# Side-chain swaps in a minibinder against an IclR family regulator

The starting design is a 63-residue minibinder that lays its first strand along a loop of the target, a bacterial IclR family transcriptional regulator. All structures and changes in binding described here are predicted, not measured.

Target sequence: MREKDSYSIQSVENALNVLEALCDEEEEVRISRLSEKLGMNKTSVFRLLATFENRGYVEREAVSGKYRLGLAAYEMAQKFLSRMGLLKKAHPVMERLVRACNEAIYLVVRRNDDLLFLDVVDTPLQVKIVSLVGNRYPLATSSAGKVLLAGPPPGTDSAADRKRHAQPEVPPEELQKIRENGFCIDFGSFGEGVTCLAVPLRNGHGEIIAGLCMIGPEFRMSPAQIEQELLPHLKDAGEIISSKLGYLGPRMSKDLY

Starting binder: METPPAMYLYRGNLWVFRDGRYAYLKRIAARTFRVEPSPFAASLGLEADAIYEIDGDTLRRIE

Predicted complex (target, then binder):
């Protein structure tokens, strides 16, 4: 936000805001809805939508005049996902973990100061948690976020970057314990009655680059179930994924976090 | 063969959905929920104002 904001191009910001607002709608929407939501005049919104439509990122339904995302957005996302080594290596292990534990498994990453849920394998059970995929959450308030904070922040070659991305409300001692113990647990961070177990995922340099989370209702995740079954399986899966990412174990890595 | 309703835990409470209809169960203890008034409760297999206990995925009426 700081140095990068001084180089912002307002018309590009406006275009991204329109596209993102459209993504947030569950249904097709009219220009008037987007204009109202964004505080932008209808002519500006129309021109941006027309630009996106010309490139296939937005589609207009001819009868209703409503707009939705177009297939170019899908194609861009698929090219991005097909190149993600992390997702390709994690997802099959997540599927196996769900079969063993019957609770939803999430893959999370840090983006700037936010927690981003990239992937889920949902519980086969009837009572579910609403999917967290695609949303952003604060880092400091959850076990998932704290696991990511135990690793390096984005662009961490300078003290200015570390200071800009610091989360002072999380004590350094707590982050150190997470690095040492290899997990974090929280209750209620993703909603009352929701429990989250989180473990780090490490690359070949030993850096935490992602998190693996088991998230479910507290009434299926008692302390005994966590200690005896759920957390051991989650830790094991995390080690398997980290091995696939090139992590060789503590003796081959330096702790650079 | 009628499918079971979808169930979601949201903000501590259970939401039950089927065929565009919903009912809401308010959490009153760790595993205990009260059905809030809804014109659709019966069609979702719930008794109005009843109290249910959850065991894993199973709701059992207790009052």
């Amino acid at each position: 936000m700081r140095e990068k904001d001084s180089y912002s191009i307002q018309s590009v910001e406006n275009a991204l805001n329109v596209l993102e607002a459209l993504c947030d709608e569950e249904e097709e929407v009219r220009i008037s809805r987007l204009s109202e939501k964004l505080g932008m005049n209808k002519t500006s919104v129309f021109r941006l939508l027309a630009t996106f439509e010309n490139r296939g990122y937005v589609e207009r339904e001819a009868v209703s005049g409503k707009y939705r995302l177009g297939l170019a957005a899908y194609e861009m996302a698929q090219k991005f996902l097909s190149r993600m080594g992390l997702l390709k290596k994690a997802h099959p292990v997540m599927e196996r973990l769900v079969r063993a534990c019957n609770e939803a498994i999430y893959l999370v990453v840090r983006r700037n100061d936010d927690l981003l849920f990239l992937d889920v394998v949902d519980t086969p059970l009837q009572v579910k948690i609403v999917s967290l995929v695609g949303n952003r959450y604060p880092l400091a308030t959850s076990s998932a976020g704290k696991v990511l904070l135990a690793g390096p922040p984005p662009g961490t070659d300078s003290a200015a970057d570390r200071k800009r991305h610091a989360q002072p409300e999380v004590p350094p001692e707590e982050l150190q314990k997470i690095r040492e113990n290899g997990f974090c647990i929280d209750f209620g961070s993703f909603g009352e009655g929701v429990t989250c177990l989180a473990v780090p995922l490490r690359n070949g340099h030993g850096e935490i680059i992602a998190g693996l989370c088991m998230i479910g209702p507290e009434f299926r995740m008692s302390p005994a179930q966590i200690e005896q079954e759920l957390l051991p399986h989650l830790k094991d899966a995390g080690e398997i994924i980290s091995s696939k990412l090139g992590y060789l174990g503590p003796r081959m890595s330096k702790d650079l976090y | 063969m009628e499918t079971p309703p979808a169930m979601y835990l949201y903000r501590g409470n259970l939401w039950v959905f089927r065929d565009g209809r919903y009912a809401y169960l308010k959490r009153i203890a760790a595993r205990t929920f009260r059905v809030e008034p809804s014109p659709f409760a019966a069609s979702l297999g719930l008794e109005a104002d009843a109290i249910y206990e959850i065991d894993g995925d199973t709701l059992r009426r207790i009052e």

Binder residues Met7 and Leu9 make backbone hydrogen bonds with target Lys128, while Leu9, Arg31, Phe33 and Ile54 gather around Phe219 on a target helix. Salt bridges join binder Arg27 to target Glu192 and Glu218, and binder Asp57 to target Arg220.

Residues numbered above 100 always belong to the target. Each round modifies the best design so far, called the reference, and is compared with it.

## Round 1: methionine in place of Glu36

Glu36 sits in a binder loop with no lasting target contact. According to the prediction, the methionine variant binds much like the reference. Methionine finds no partner either, which probably explains why losing the charge matters so little. Glu36 stays.

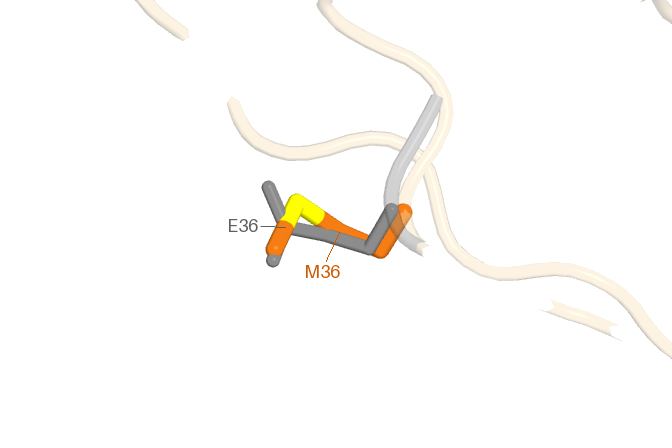
Methionine (orange) in place of Glu36 (gray), with no target residue (blue in other close-ups) near enough to draw. Here and below, any dashes link polar atoms that lie close in one sampled model; the text follows the consensus of the predictions, so the two can differ.

## Round 2: phenylalanine in place of Leu9

On the first strand, Leu9 rests against target Ile129, Gly193, Pro217 and Phe219. The variant's modelled binding parallels the reference. Phenylalanine keeps these contacts and the backbone bond, and binder Tyr10 now touches target Val130. The site seems to accept a larger hydrophobe without rewarding it, so leucine remains.

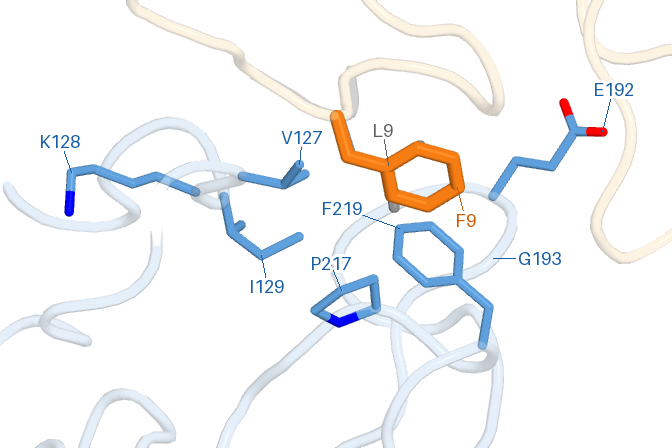
Phenylalanine in place of Leu9, among target Ile129, Gly193, Pro217 and Phe219.

## Round 3: threonine in place of Ile54

Ile54, on the fifth strand, leans on target Phe219. The computed result is a binder likely looser than the reference, and the swap is dropped.

Threonine still reaches the ring and binder Gly56 gains a hydrogen bond to Arg220, but Leu9 loses its packing on Phe219, Arg31 its hydrogen bond there, and Asp57 its packing on Gln126. A small polar group probably suits this greasy cluster poorly.

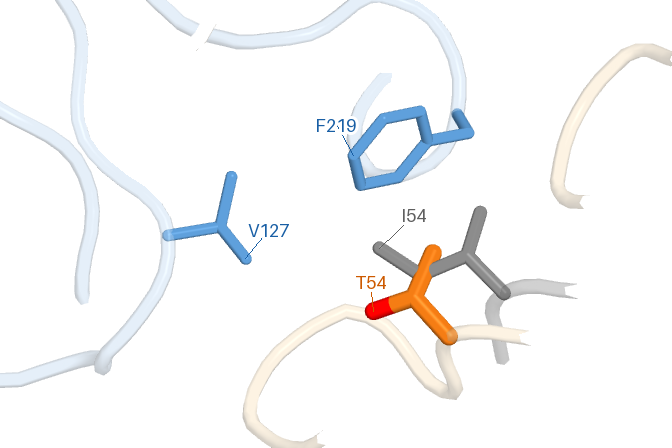
Threonine in place of Ile54, beside target Val127 and Phe219.

## Round 4: glutamate in place of Met7, valine in place of Arg31

Met7 lies against target Gln126 and Val127, while loop residue Arg31 touches Phe219 and hydrogen-bonds to its backbone. For predicted binding, the pair is harmful, and neither is kept. The variant cannot be placed reliably on the target. A charge beside Val127 could be costly, but either swap may be responsible.

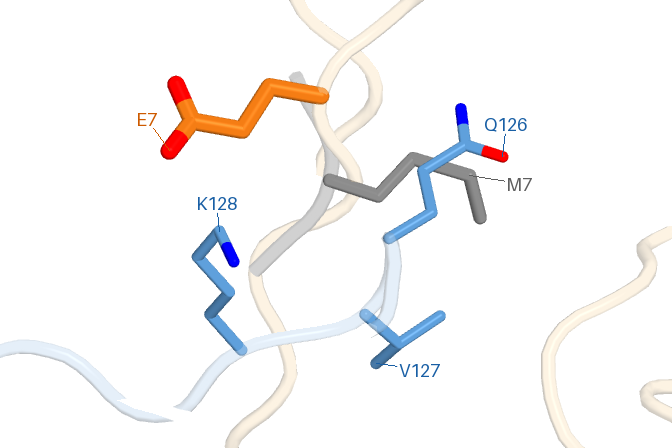
Glutamate in place of Met7, overlaid on the earlier pose near target Gln126, Val127 and Lys128.

## Round 5: threonine in place of Tyr8, valine in place of Ala30

Tyr8, on the first strand, contacts target Lys128 and Val130, and loop residue Ala30 only grazes Glu218 and Phe219. Relative to the reference, the pair is predicted to favor complex formation.

Thr8 keeps only the Val130 contact, while Val30 settles against Glu218 and Phe219. Binder Tyr10 also gains Val130, and Asp57 packs against Val127. Threonine suits strands and valine adds nonpolar surface, so either could help. Both enter the reference.

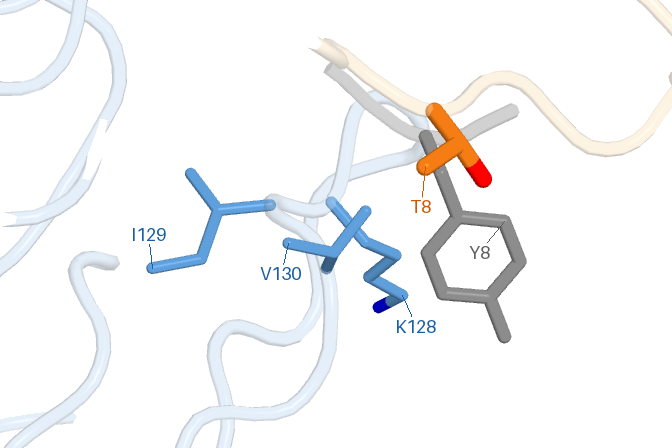
Threonine in place of Tyr8, beside target Lys128, Ile129 and Val130.

## Round 6: alanine in place of Met7, aspartate in place of Gly45

Met7 covers target Gln126 and Val127, whereas loop residue Gly45 has no regular target partner. Once both swaps are made, the modelled interaction is undermined, so the reference stands.

Ala7 adds a backbone bond to Gln126 but stops packing against it. The binder also loses the links from Pro5 to Gln126, Leu14 to Val127 and Arg27 to Glu192. This points toward position 7, though the pair alone cannot settle it.

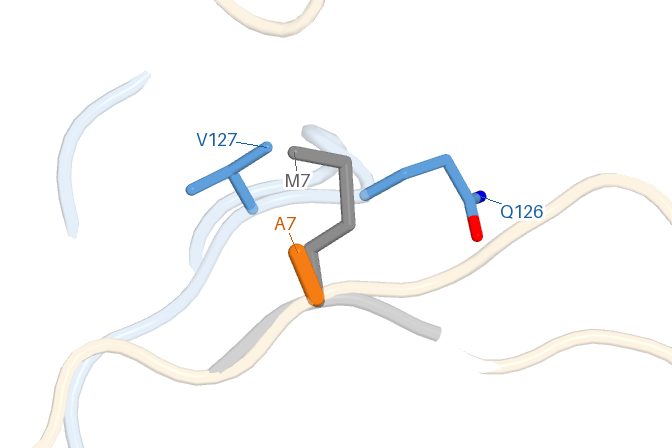
Alanine in place of Met7 in the double variant, beside target Gln126 and Val127.

## Round 7: alanine in place of Met7

Here the only change trims the side chain lying over target Gln126 and Val127. According to the prediction, this variant binds far worse than the reference, and it is discarded. No dependable binding arrangement emerges, suggesting that methionine's packing helps hold the strand in place. Why the preceding pair suffers less is unclear.

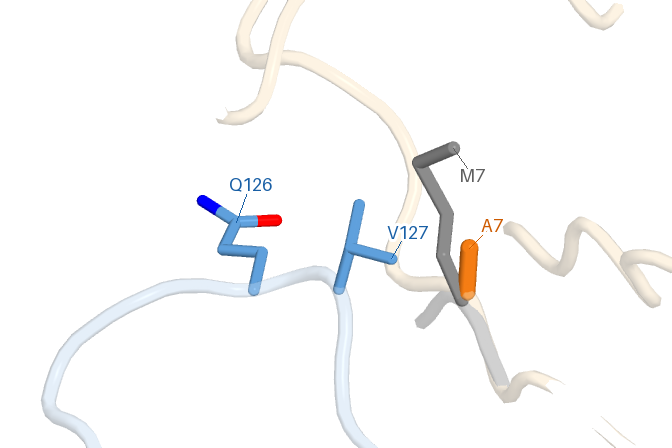
Alanine alone in place of Met7, beside target Gln126 and Val127.

## Round 8: aspartate in place of Gly45

Gly45 makes no consistent contact with the target. The variant's computed binding matches the reference. Aspartate also stays unengaged, and although Leu9 gains a backbone bond to target Val130, the swap is not kept. This supports alanine as the cause of the loss in round 6.

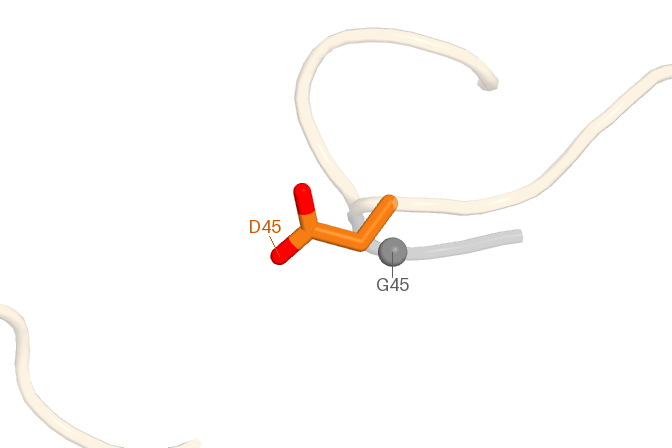
Aspartate in place of Gly45, with no target residue close enough to show.

## Round 9: valine in place of Ile54

This swap removes one carbon from a side chain touching target Phe219. The prediction is a binder likely looser than the reference. Valine still meets the ring, but binder Asp57 no longer packs against Val127. The shorter side chain probably fills the space less well, and isoleucine stays.

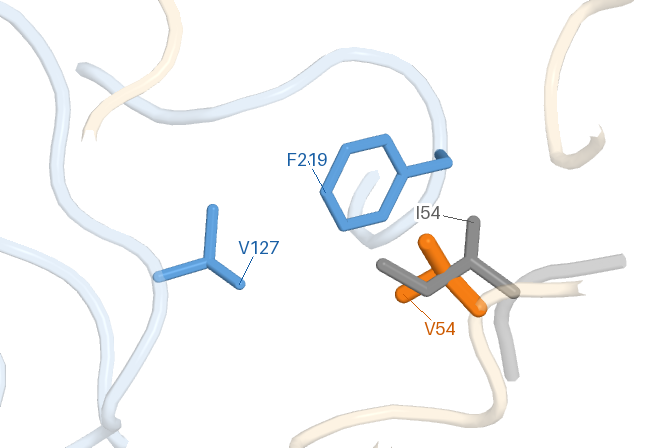
Valine in place of Ile54, near target Val127 and Phe219.

## Round 10: tyrosine in place of Ile54

An aromatic ring now replaces the branched side chain against target Phe219. For modelled binding, the swap is very harmful and is rejected. The binder's position becomes uncertain, so new contacts cannot be read. Tyrosine is plausibly too bulky for this cluster.

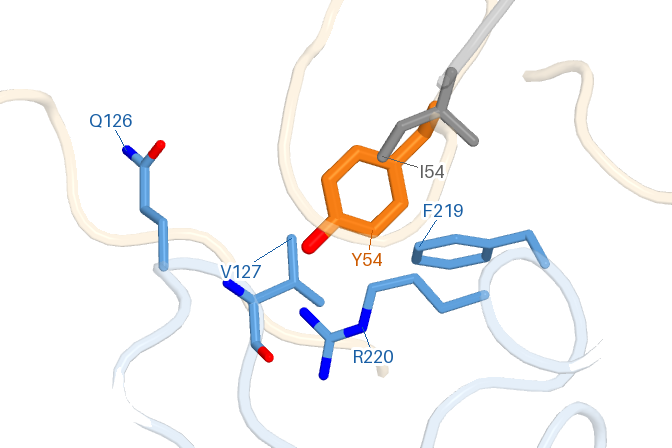
Tyrosine in place of Ile54, overlaid on the earlier pose with target Gln126, Val127, Phe219 and Arg220.

## Round 11: tyrosine in place of Arg31

From its loop, Arg31 rests on target Phe219 and hydrogen-bonds to that residue's backbone. Relative to the reference, tyrosine is predicted to strongly favor complex formation.

Tyr31 keeps the packing and gives up the hydrogen bond, so the contacts alone do not explain the gain. A rigid aromatic ring may fit Phe219 better than a flexible, charged chain does, and cost less to take out of water. Tyr31 joins Thr8 and Val30 in the reference.

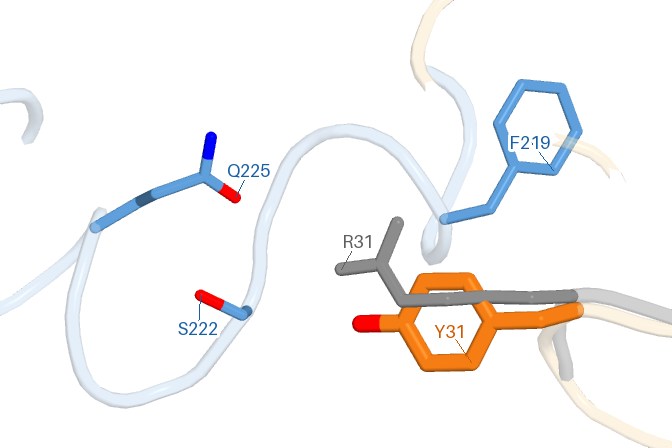
Tyrosine in place of Arg31, with target Phe219, Ser222 and Gln225.

## Round 12: proline in place of Leu9

In the current reference, Leu9 makes backbone bonds with target Lys128 and Val130 and touches Gly193 and Pro217. Once proline is in, the predicted interaction is severely undermined, and leucine is retained. There is no trustworthy model of the complex. Proline lacks the amide hydrogen and distorts strands, so it probably breaks the backbone pairing.

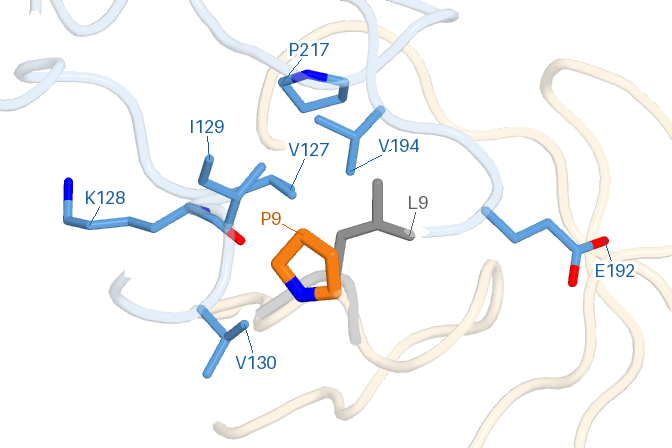
Proline in place of Leu9, overlaid on the earlier pose near target Lys128, Val130 and Pro217.

## Round 13: methionine in place of Ile54

Ile54 still presses on target Phe219 in the reference. According to the prediction, the methionine variant binds far worse, so it is set aside. It has no well-defined placement on the target. Taken with threonine, valine and tyrosine, this suggests that the site needs isoleucine's shape as well as its hydrophobicity.

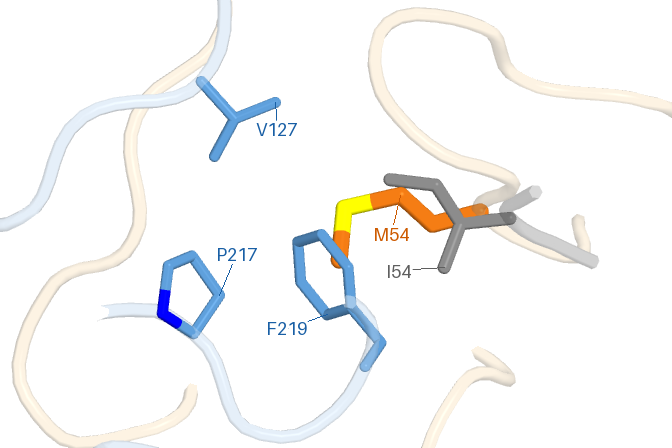
Methionine in place of Ile54, overlaid on the earlier pose by target Val127, Pro217 and Phe219.

## Round 14: aspartate in place of Leu9

Leucine's side chain nestles against target Gly193 and Pro217. The variant's expected binding falls far below the reference, and Leu9 stays. No convincing complex forms in the model. Aspartate would probably bury a charge in a largely nonpolar spot close to target Glu192, whereas the tolerated phenylalanine keeps it hydrophobic.

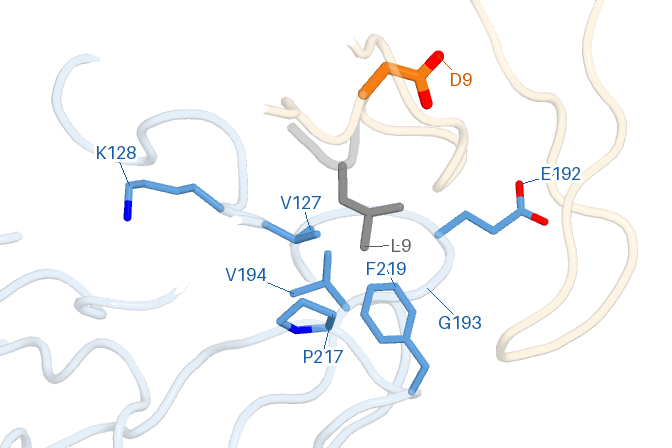
Aspartate in place of Leu9, overlaid on the earlier pose among target Glu192, Gly193, Pro217 and Phe219.

## Round 15: leucine in place of Met7

Met7 spans target Gln126 and Val127 and pairs its backbone with Lys128. The computed result is a binder likely much looser than the reference, so methionine remains.

Leucine keeps all of those contacts. Binder Leu9 trades Gly193 for Ile129, and Asp57 picks up Leu125. These small shifts do not explain so large a loss.

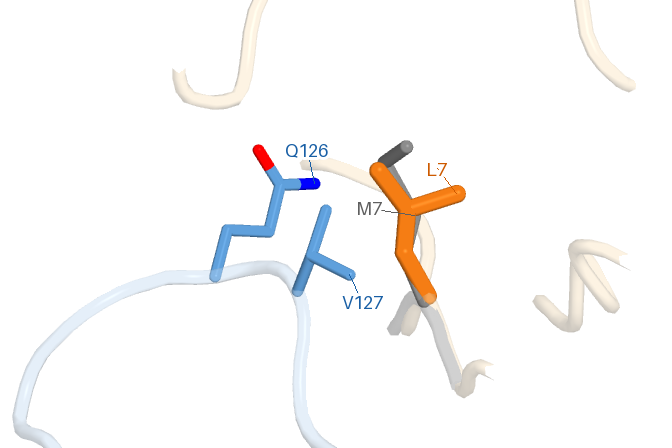
Leucine in place of Met7, beside target Gln126 and Val127.

## Round 16: isoleucine in place of both Met7 and Val16

Met7 engages target Gln126 through Lys128, while Val16, on the second strand, has no persistent target contact. For predicted binding, the pair is inconsequential and is not carried forward.

Ile7 preserves methionine's contacts and Ile16 gains none. Binder Leu14 moves from Val127 to Phe219, Leu9 gains Ile129, and Asp57 gains Leu125. Isoleucine may be acceptable at position 7, or Ile16 may offset a loss there.

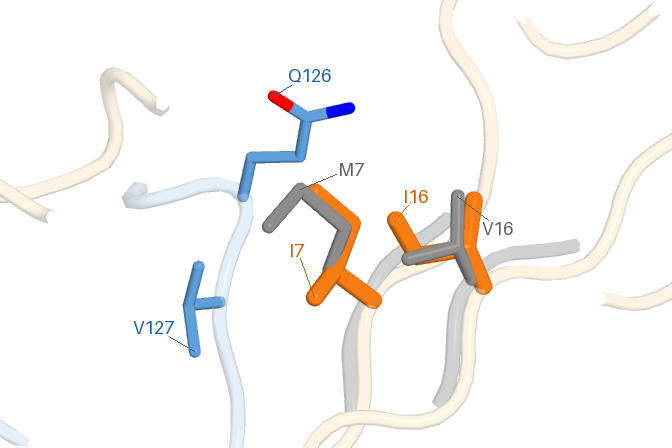
Isoleucine in place of Met7 and Val16, with target Gln126 and Val127.

## Round 17: valine in place of Phe33

Phe33, on the fourth strand, sits against target Phe219. Relative to the reference, valine is predicted to strongly disfavor complex formation, and phenylalanine is kept. The way this variant docks is unresolved. Removing the large ring likely opens a gap in the wall around Phe219.

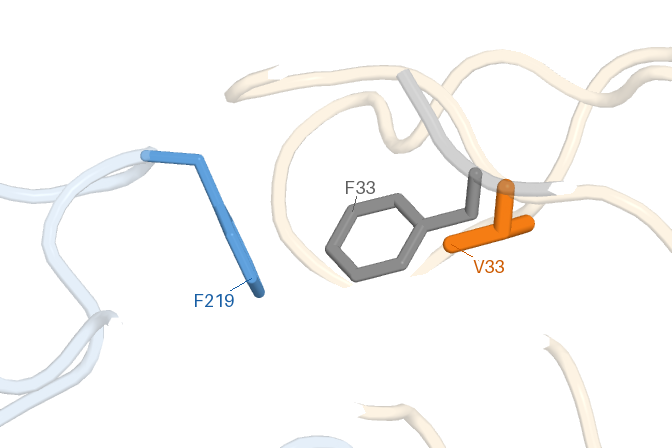
Valine in place of Phe33, next to target Phe219.

## Round 18: valine in place of Met7

This swap shortens and branches the side chain covering target Gln126 and Val127. Once it is made, the modelled interaction is weakened, leaving the reference unchanged.

Valine holds the same contacts, and its neighbors shift just as in round 16, so contacts do not explain the different outcome. Finer details of length and shape probably matter here.

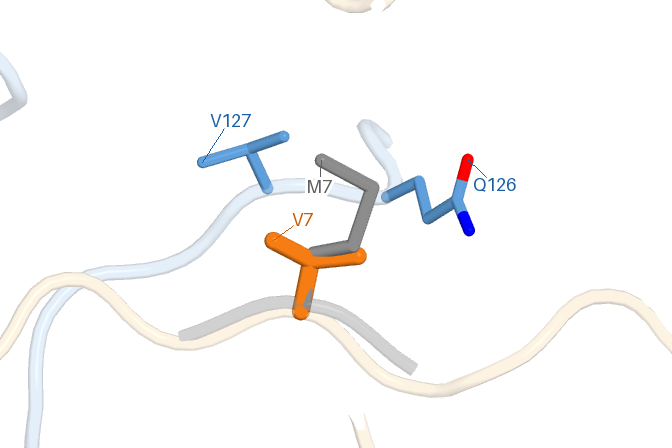
Valine in place of Met7, beside target Gln126 and Val127.

## What this target wants from a binder

The best design has threonine in place of Tyr8, valine in place of Ala30 and tyrosine in place of Arg31. It is predicted to bind far better than the start, with a confidently modelled interface.

Final binder: METPPAMTLYRGNLWVFRDGRYAYLKRIAVYTFRVEPSPFAASLGLEADAIYEIDGDTLRRIE

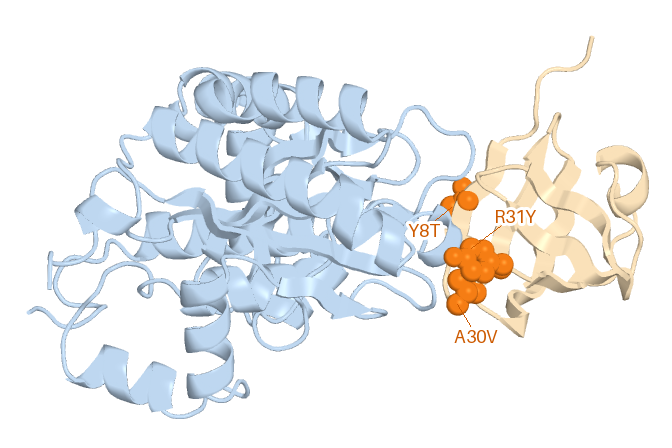
The whole final complex, with the target pale blue, the binder pale orange and the changed side chains as orange spheres.

The predictions favor a close-fitting hydrophobic collar around target Phe219: aromatic rings at binder positions 31 and 33, and isoleucine at 54. Tyr31 is the clearest single gain, while Val30 and Thr8 are supported only as a pair.

They also favor a first strand paired with the backbone of target Lys128 and Val130. It should carry leucine or phenylalanine at 9 and methionine at 7, where isoleucine holds level in the one variant that also has Ile16. The salt bridges from binder Arg27 and Asp57 persist but are untested, and the swaps at noncontacting positions 36 and 45 make little difference.

The predictions argue against proline or aspartate at 9, against alanine, valine or leucine at 7, and against shrinking Phe33 or reshaping Ile54. At this interface, even a conservative hydrophobic swap can cost a great deal of predicted binding.